Tuning an antibody against ribosomal protein bL21

The target is bL21, a protein of the large ribosomal subunit, from Acidobacteriota. Its sequence is: MQPYAVIKTGGKQYTVSEGDELRIEIIPGISEGDTVELTALAASNGTDMSVGTPELSTKVKATVLRAERGDKVTVFKKKKTTTYRRTRGHRQNYFAIRIDSIPEN

The starting design is an antibody Fv: VH: QVELVQSGAEVKKPGESLKISCKGSGYTFTRSRIGWVRQAPGKGLEWMGIIWPSNSLTRYSPSFQGQVTISADKSISTAYLQWSSLKASDTAMYYCARLPPDSPGFALHYWGQGTLVTVSS VL: DIALTQPASVSGSPGQSITISCTGTSSDSGYFNQLSWYQQHPGKAPKLMIYEVSKRPSGVSNRFSGSKSGNTASLTISGLQAEDEADYYCSSLGRSGRDLVFGGGTKLTVL

Computed backbone of the complex, before any changes:
Amino acid sequence: MQPYAVIKTGGKQYTVSEGDELRIEIIPGISEGDTVELTALAASNGTDMSVGTPELSTKVKATVLRAERGDKVTVFKKKKTTTYRRTRGHRQNYFAIRIDSIPEN
Amino acid sequence: QVELVQSGAEVKKPGESLKISCKGSGYTFTRSRIGWVRQAPGKGLEWMGIIWPSNSLTRYSPSFQGQVTISADKSISTAYLQWSSLKASDTAMYYCARLPPDSPGFALHYWGQGTLVTVSS
Amino acid sequence: DIALTQPASVSGSPGQSITISCTGTSSDSGYFNQLSWYQQHPGKAPKLMIYEVSKRPSGVSNRFSGSKSGNTASLTISGLQAEDEADYYCSSLGRSGRDLVFGGGTKLTVL
């Protein structure tokens, strides 16, 4: 019953409501405190739904709250005939954002 | 034209409850956020909190968390600010403000006329 | 949370330019992208003059301009007029990004 939108950013889709906070992929050129406009694929007022072809004309508006580092992803390799162990860390950066407004339908 | 019309001035005693209102017109009420701002007599502006009328999500300033209740009734395009037990220190002017959907962030583009609340013995 | 510091008062003569400063802590510099300025005449509701550091809403004179450098934002009023005499407040997002913080206000007197 609550209004929502489906957004696409960083090659991923998210179903969001106004006021939601979520992590998304870093957007080049964007910093903490910036506002962003995100592509909306669909929106619902809780009763009716609008679907873009391919995108809605009105964007989802959001504020970047923080740039965050993700957890390390450990990659483990082991050779069968010898005990060789290799651990390497990989971190990805994300934005924590707040959804300020979604499209009207 | 966007208008925010607030309920009239209130004179109350400590310990009494109060609910003041902010009625929006000239826009789709669920297509906005409504914030509340306090101004004690002769003092500066203080942020109290915000509501998304579309889903009733509220966010409070830490100073006001647990001190007031912000709510909305979208069927009558009205936001509310409520105290369960008023204190003399609640004497202030209270403004509602609209944050339109095309302006992300927390810029307060439209303001109500204010509601003066006086709490005295 | 963030604290925004403004001078208590500034003054200027008609026709001059004046600047009102708003300074935050160094840890808050990213949030100054959402800095706003409000004008408040006695007995009236505040009016938004500048948002997002330097943007003017429709109907606000181009005599009002905003800028920032580091953790200090500035409101500049050029061609000062008597009607500009008012209190001026800056505001920015708080550290969590969930709330707004106001500066203490600056009383502008036109001499």
């Amino acid at each position: 019953m609550q209004p929502y939108a489906v957004i696409k950013t960083g090659g991923k889709q998210y179903t969001v409501s106004e006021g939601d906070e979520l992590r998304i992929e870093i957007i080049p050129g964007i910093s903490e405190g910036d506002t962003v406009e995100l592509t909306a694929l669909a929106a619902s007022n809780g009763t009716d739904m609008s679907v873009g072809t391919p995108e809605l004309s009105t964007k989802v508006k959001a504020t970047v709250l923080r740039a965050e580092r993700g957890d390390k992803v450990t990659v483990f390799k082991k050779k069968k005939t010898t005990t060789y162990r290799r651990t390497r860390g990989h971190r990805q950066n994300y934005f924590a954002i707040r959804i300020d407004s979604i499209p009207e339908n | 034209q966007v208008e925010l019309v607030q309920s009239g001035a209130e004179v109350k005693k400590p310990g009494e409850s109060l609910k003041i209102s902010c009625k929006g017109s000239g826009y789709t009420f669920t297509r906005s956020r409504i914030g509340w701002v306090r101004q004690a007599p002769g003092k500066g502006l203080e942020w109290m909190g915000i509501i998304w009328p579309s889903n009733s999500l509220t966010r409070y300033s830490p100073s006001f968390q647990g001190q007031v209740t912000i709510s909305a009734d979208k069927s009558i395009s009205t936001a509310y600010l409520q105290w369960s037990s008023l204190k003399a220190s609640d004497t202030a002017m209270y403004y509602c403000a609209r944050l339109p959907p095309d302006s992300p962030g927390f810029a307060l583009h439209y303001w109500g006329q204010g509601t003066l609340v006086t709490v005295s013995s | 949370d963030i604290a925004l510091t403004q001078p208590a008062s500034v003054s200027g003569s008609p026709g001059q330019s004046i600047t009102i400063s708003c300074t935050g802590t160094s840890s808050d510099s990213g949030y100054f992208n959402q800095l706003s300025w409000y004008q408040q005449h006695p007995g009236k509701a505040p009016k938004l003059m500048i948002y997002e550091v330097s943007k003017r809403p429709s109907g606000v004179s181009n005599r009002f301009s905003g800028s920032k450098s580091g953790n200090t934002a500035s409101l500049t009023i050029s061609g000062l007029q008597a009607e500009d005499e008012a209190d001026y407040y800056c505001s920015s997002l708080g550290r969590s990004g969930r709330d707004l913080v106001f500066g203490g206000g600056t009383k502008l007197t036109v001499l």

All structures and binding effects here are computational predictions, not measurements. Residues are numbered sequentially along each chain.

The antibody sits across several target strands and their adjoining loops. Its heavy-chain loops meet acidic target residues, including Glu18, Glu21, Asp100 and Glu104, and rest two aromatic rings against target Arg98. The light-chain loops reach target Gly33, Asp34 and Leu65. Each step modifies the working design, meaning the best one so far.

1. Light-chain Glu52→His replaces a residue that only grazes target Thr35. Introduced into the working design, it produces a predicted loss in binding and is dropped. The variant cannot be placed reliably on the target, and so faint a contact does not explain why.

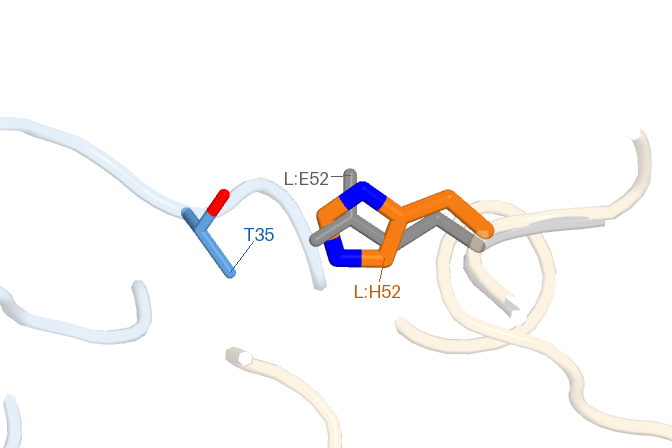
Light-chain Glu52→His near target Thr35, overlaid on the earlier pose, with the old side chain gray, the new one orange and target residues blue. Dashes in these pictures mark polar contacts in a single prediction; the description keeps to bonds found in a majority of the models.

2. Heavy-chain Trp52→Arg and Arg59→Asn come together. The tryptophan lies against target Glu18, Gly19 and Arg98 and hydrogen-bonds to the Asp100 backbone, while the arginine bonds to the target's Gly19 backbone and pairs with Glu21. The bottom line is poorer predicted binding, so neither stays. No dependable pose emerges, and this step cannot separate the two replacements.

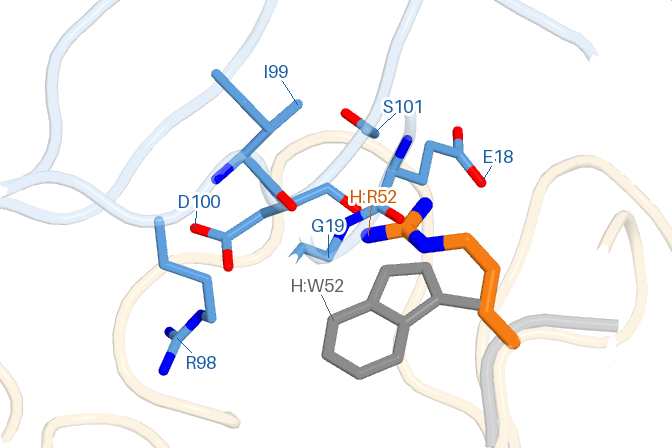
Heavy-chain Trp52→Arg from the paired replacement, overlaid on the earlier pose near target Glu18, Gly19, Arg98 and Asp100.

3. Heavy-chain Trp52→Arg now comes alone, replacing that same ring. It likely makes a looser binder and is discarded. The pose is again uncertain, but a flexible, positive side chain is plausibly a poor substitute for a broad ring beside target Arg98.

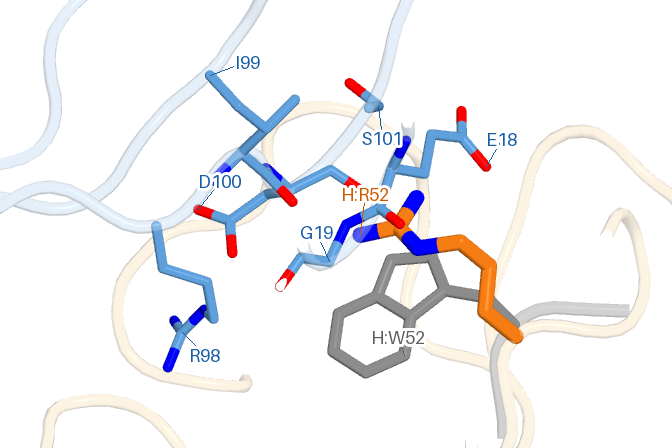
Heavy-chain Trp52→Arg alone, overlaid on the earlier pose near target Glu18, Gly19, Arg98 and Asp100.

4. Heavy-chain Gly105→Ser adds a side chain where the backbone hydrogen-bonds to target Thr63 and Asp100. It produces a computed loss in binding, so glycine stays. There is no trustworthy pose to inspect, though this close approach may need glycine's small size or backbone freedom.

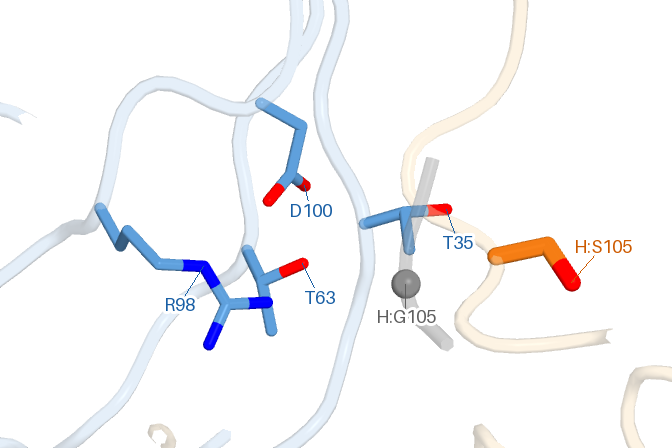
Heavy-chain Gly105→Ser, overlaid on the earlier pose near target Thr63 and Asp100.

5. Light-chain Tyr31→Lys changes a residue that hydrogen-bonds to the backbone of target Leu65. The result is improved predicted binding, and lysine joins the working design. It keeps that bond and adds a salt bridge to target Glu32, the likely source of the gain. Elsewhere, the light-chain Ser96 backbone picks up a bond to target Arg66.

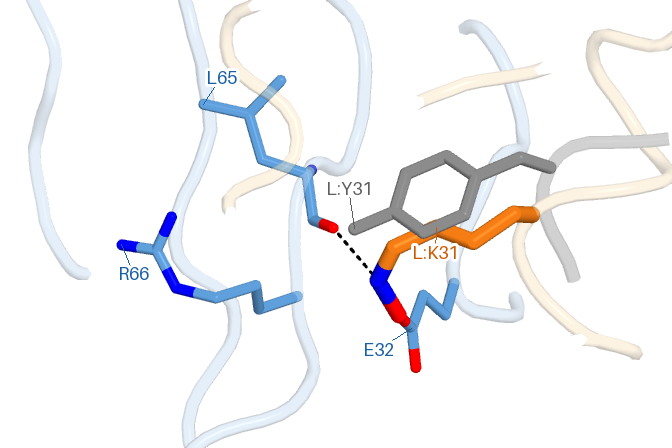
Light-chain Tyr31→Lys with target Glu32, Leu65 and Arg66.

6. Heavy-chain Thr30→Ser and Leu57→Asn are paired. The threonine has no lasting target contact, and the leucine rests on target Gly19. Together they are predicted to make a much tighter binder, and both carry forward. The serine also makes no lasting contact, while the asparagine hydrogen-bonds to the backbone of target Glu18. An amide probably suits this exposed backbone better than a hydrocarbon does, although neither replacement is tested alone.

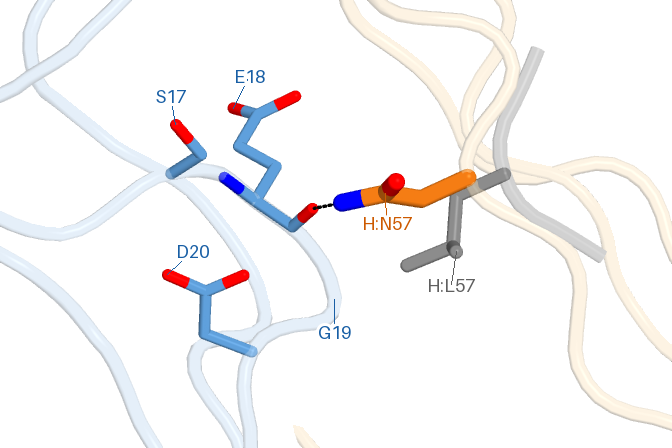
Heavy-chain Leu57→Asn with target Ser17, Glu18, Gly19 and Asp20.

7. Heavy-chain Phe106→Tyr adds a hydroxyl to a ring touching target Thr63, Leu65 and Arg98. It produces a predicted gain in binding and is kept. Tyrosine stays against target Thr63 and hydrogen-bonds to Arg98, which seems to outweigh the packing it gives up.

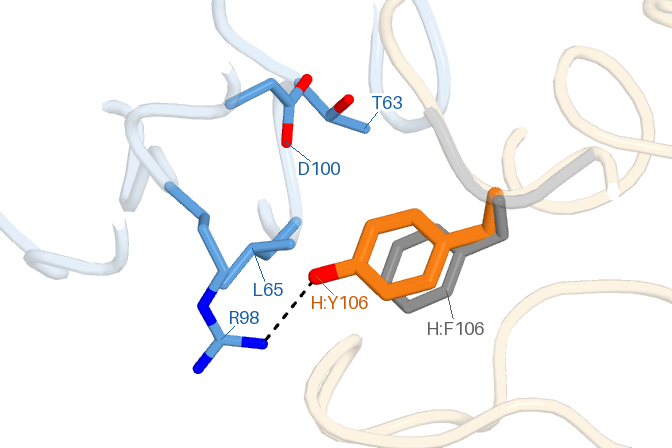
Heavy-chain Phe106→Tyr with target Thr63, Leu65 and Arg98.

8. Heavy-chain Arg31→His accompanies light-chain Gln34→Thr. The arginine forms a salt bridge with target Glu104, while the glutamine bonds to the target's Gly33 backbone and touches Thr63. Predicted binding is far poorer, and both are dropped. Histidine touches target Glu104 without the salt bridge, threonine scarcely reaches Gly33, and heavy-chain Gly105 loses its backbone bonds. Either replacement, or both, could be responsible.

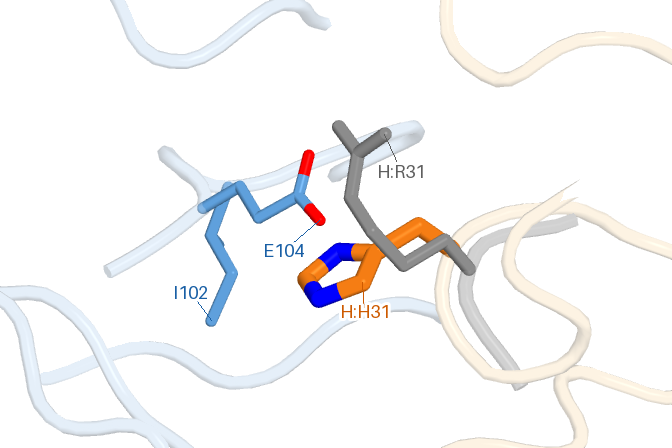
Heavy-chain Arg31→His with target Ile102 and Glu104.

9. Heavy-chain Pro104→Tyr and Gly105→Asn alter neighbors in CDR-H3. Proline nestles against target Thr35, Lys61 and Asp100, and glycine bonds to Thr63 and Asp100. The pair is expected to make a much looser binder and is set aside. Tyrosine touches target Thr35 and bonds to Glu37, but asparagine makes no stable contact. The added bulk may keep the loop from seating closely.

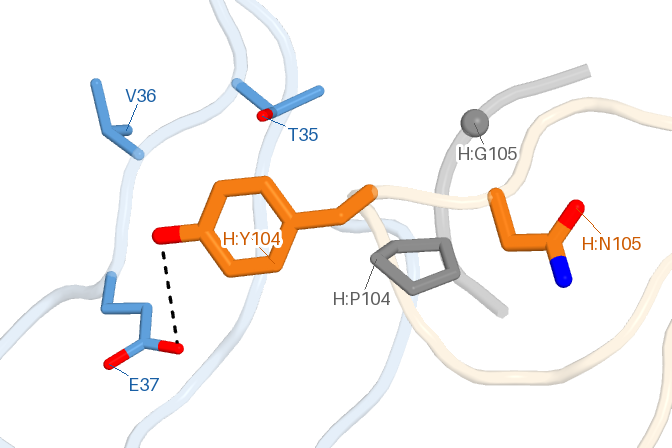
Heavy-chain Pro104→Tyr and Gly105→Asn near target Thr35, Val36 and Glu37, with the old binder overlaid on the new pose.

10. Heavy-chain Pro101→Arg replaces a residue whose backbone bonds to target Ser101. It produces essentially no net change in predicted binding, so proline remains. Arginine forms salt bridges with target Glu18 and Glu104 and bonds to the Ile102 backbone. These contacts do not explain the flat result, though the cost of immobilizing and dehydrating a long, charged side chain may offset them.

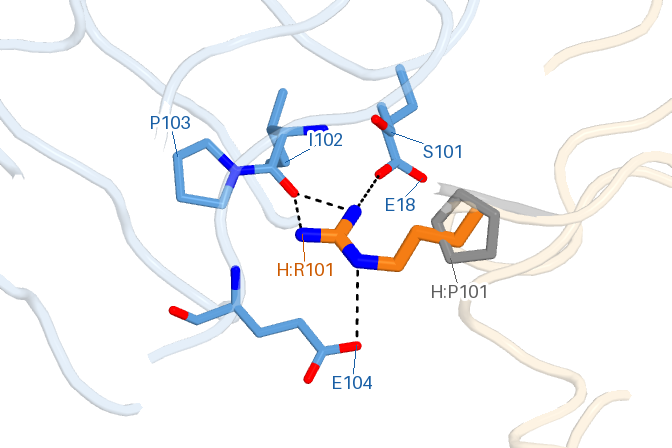
Heavy-chain Pro101→Arg with target Glu18, Ser101, Ile102 and Glu104.

11. Heavy-chain Arg31→Phe and Tyr106→His change the partners of target Glu104 and of target Thr63 and Arg98, respectively. The bottom line is much poorer computed binding, and neither is kept. Histidine preserves tyrosine's contacts, whereas phenylalanine touches target Glu104 with no charge to offer. The lost charge is a plausible cause, but the smaller histidine ring may also contribute.

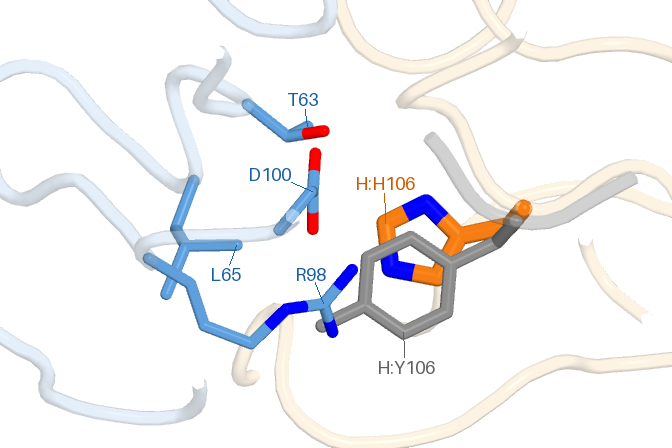
Heavy-chain Tyr106→His with target Thr63, Leu65 and Arg98.

12. Heavy-chain Asn55→Leu swaps out an amide that hydrogen-bonds to the backbone of target Glu18. It is predicted to make a far looser binder, so asparagine stays. Leucine touches target Gln2, Pro3 and Ser17, but the bond is gone. Nonpolar contact apparently cannot make up for it along this polar stretch.

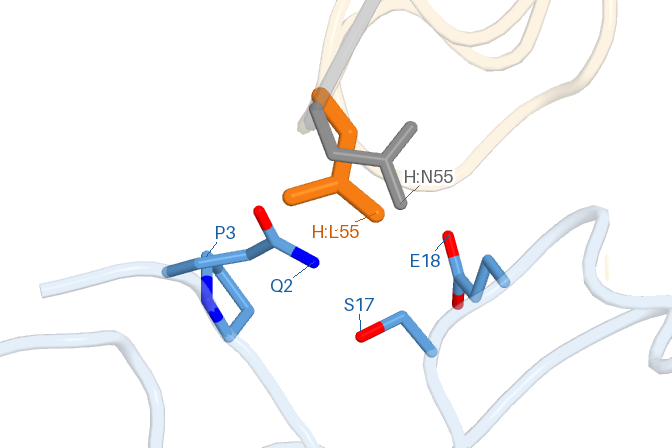
Heavy-chain Asn55→Leu with target Gln2, Pro3, Ser17 and Glu18.

13. Heavy-chain Tyr106→Trp enlarges the ring that touches target Thr63 and bonds to Arg98. It produces a modeled loss in binding and is dropped. Tryptophan touches both residues without the hydrogen bond, and heavy-chain Gly105 loses its bond to target Thr63. The larger ring probably nudges the loop out of place.

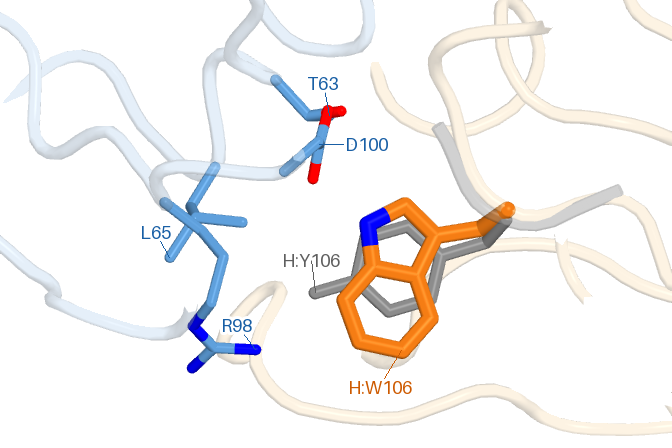
Heavy-chain Tyr106→Trp with target Thr63, Arg98 and Asp100.

14. Heavy-chain Arg31→Lys changes the salt-bridge partner of target Glu104 while retaining its charge. Predicted binding is about the same, and arginine stays. Lysine touches the glutamate without a salt bridge, suggesting that a nearby positive charge may be enough.

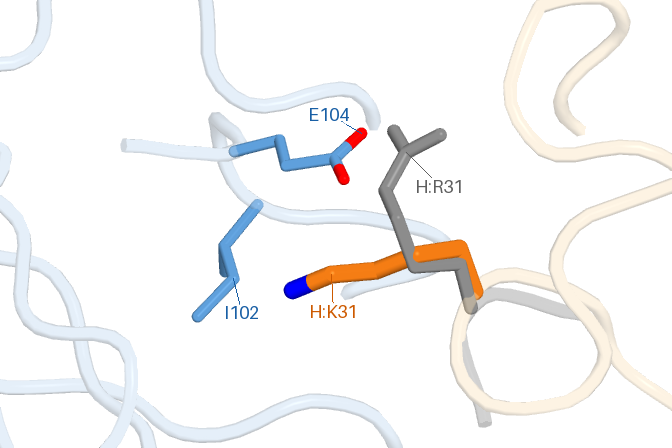
Heavy-chain Arg31→Lys with target Ile102 and Glu104.

15. Heavy-chain Tyr106→Leu comes with light-chain Lys31→Tyr. The outgoing tyrosine meets target Thr63 and Arg98, and the lysine engages Glu32 and Leu65. The pair is expected to make a much looser binder and is discarded. The pose shifts, and leucine touches target Arg98 with no hydrogen bond. The restored light-chain tyrosine keeps the bond to target Leu65 but cannot form a salt bridge with Glu32. Both polar losses may contribute.

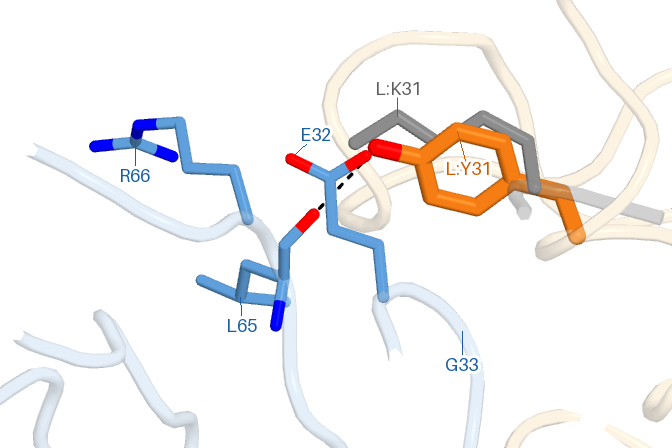
Light-chain Lys31→Tyr with target Glu32, Gly33 and Leu65.

16. Light-chain Gln34→Asp puts a shorter, acidic residue where glutamine bonds to the target's Gly33 backbone and touches Thr63. It produces a predicted loss in binding, so glutamine remains. Aspartate only brushes target Gly33, and light-chain Lys31 and Asn33 lose bonds to the target backbone. As with threonine earlier, insufficient reach is a likely factor.

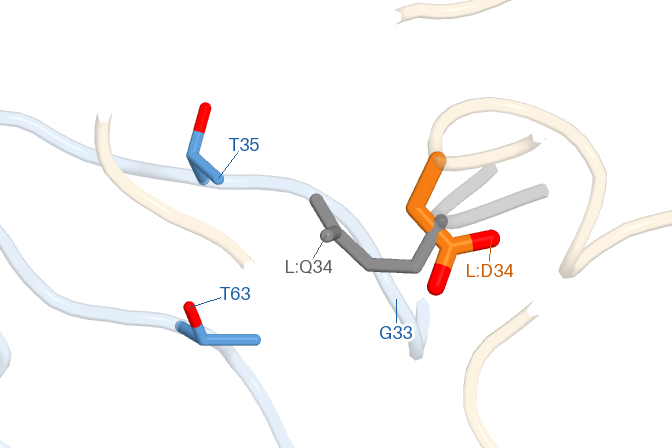
Light-chain Gln34→Asp with target Gly33, Thr35 and Thr63.

The best design overall carries light-chain Tyr31→Lys and heavy-chain Thr30→Ser, Leu57→Asn and Phe106→Tyr. Its interface is modeled with confidence, and it is predicted to bind far better than the start: VH: QVELVQSGAEVKKPGESLKISCKGSGYTFSRSRIGWVRQAPGKGLEWMGIIWPSNSNTRYSPSFQGQVTISADKSISTAYLQWSSLKASDTAMYYCARLPPDSPGYALHYWGQGTLVTVSS VL: DIALTQPASVSGSPGQSITISCTGTSSDSGKFNQLSWYQQHPGKAPKLMIYEVSKRPSGVSNRFSGSKSGNTASLTISGLQAEDEADYYCSSLGRSGRDLVFGGGTKLTVL

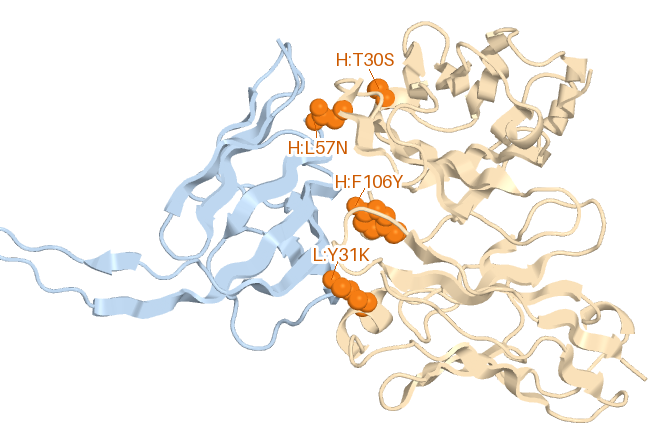
The whole final complex, with the target pale blue, the binder pale orange and side chains that differ from the start as orange spheres.

Against this target, the predictions favor positive side chains facing its acidic residues: heavy-chain Arg33 at Asp100, arginine or lysine at heavy-chain position 31 near Glu104, light-chain Lys31 at Glu32 and light-chain Arg98 at Glu21. They favor amides facing exposed target backbone, with heavy-chain Asn55 and Asn57 at Glu18 and the longer light-chain Gln34 at Gly33. Around target Arg98 and Asp100, they prefer heavy-chain Trp52 for broad packing, Tyr106 for a ring that also hydrogen-bonds, and a compact Pro104 and Gly105.

They argue against added bulk in that compact loop, arginine at heavy-chain position 52, leucine at heavy-chain position 55, shorter side chains at light-chain position 34 and, for unclear reasons, histidine at light-chain position 52. Extra salt bridges do not guarantee a predicted gain, as heavy-chain position 101 shows.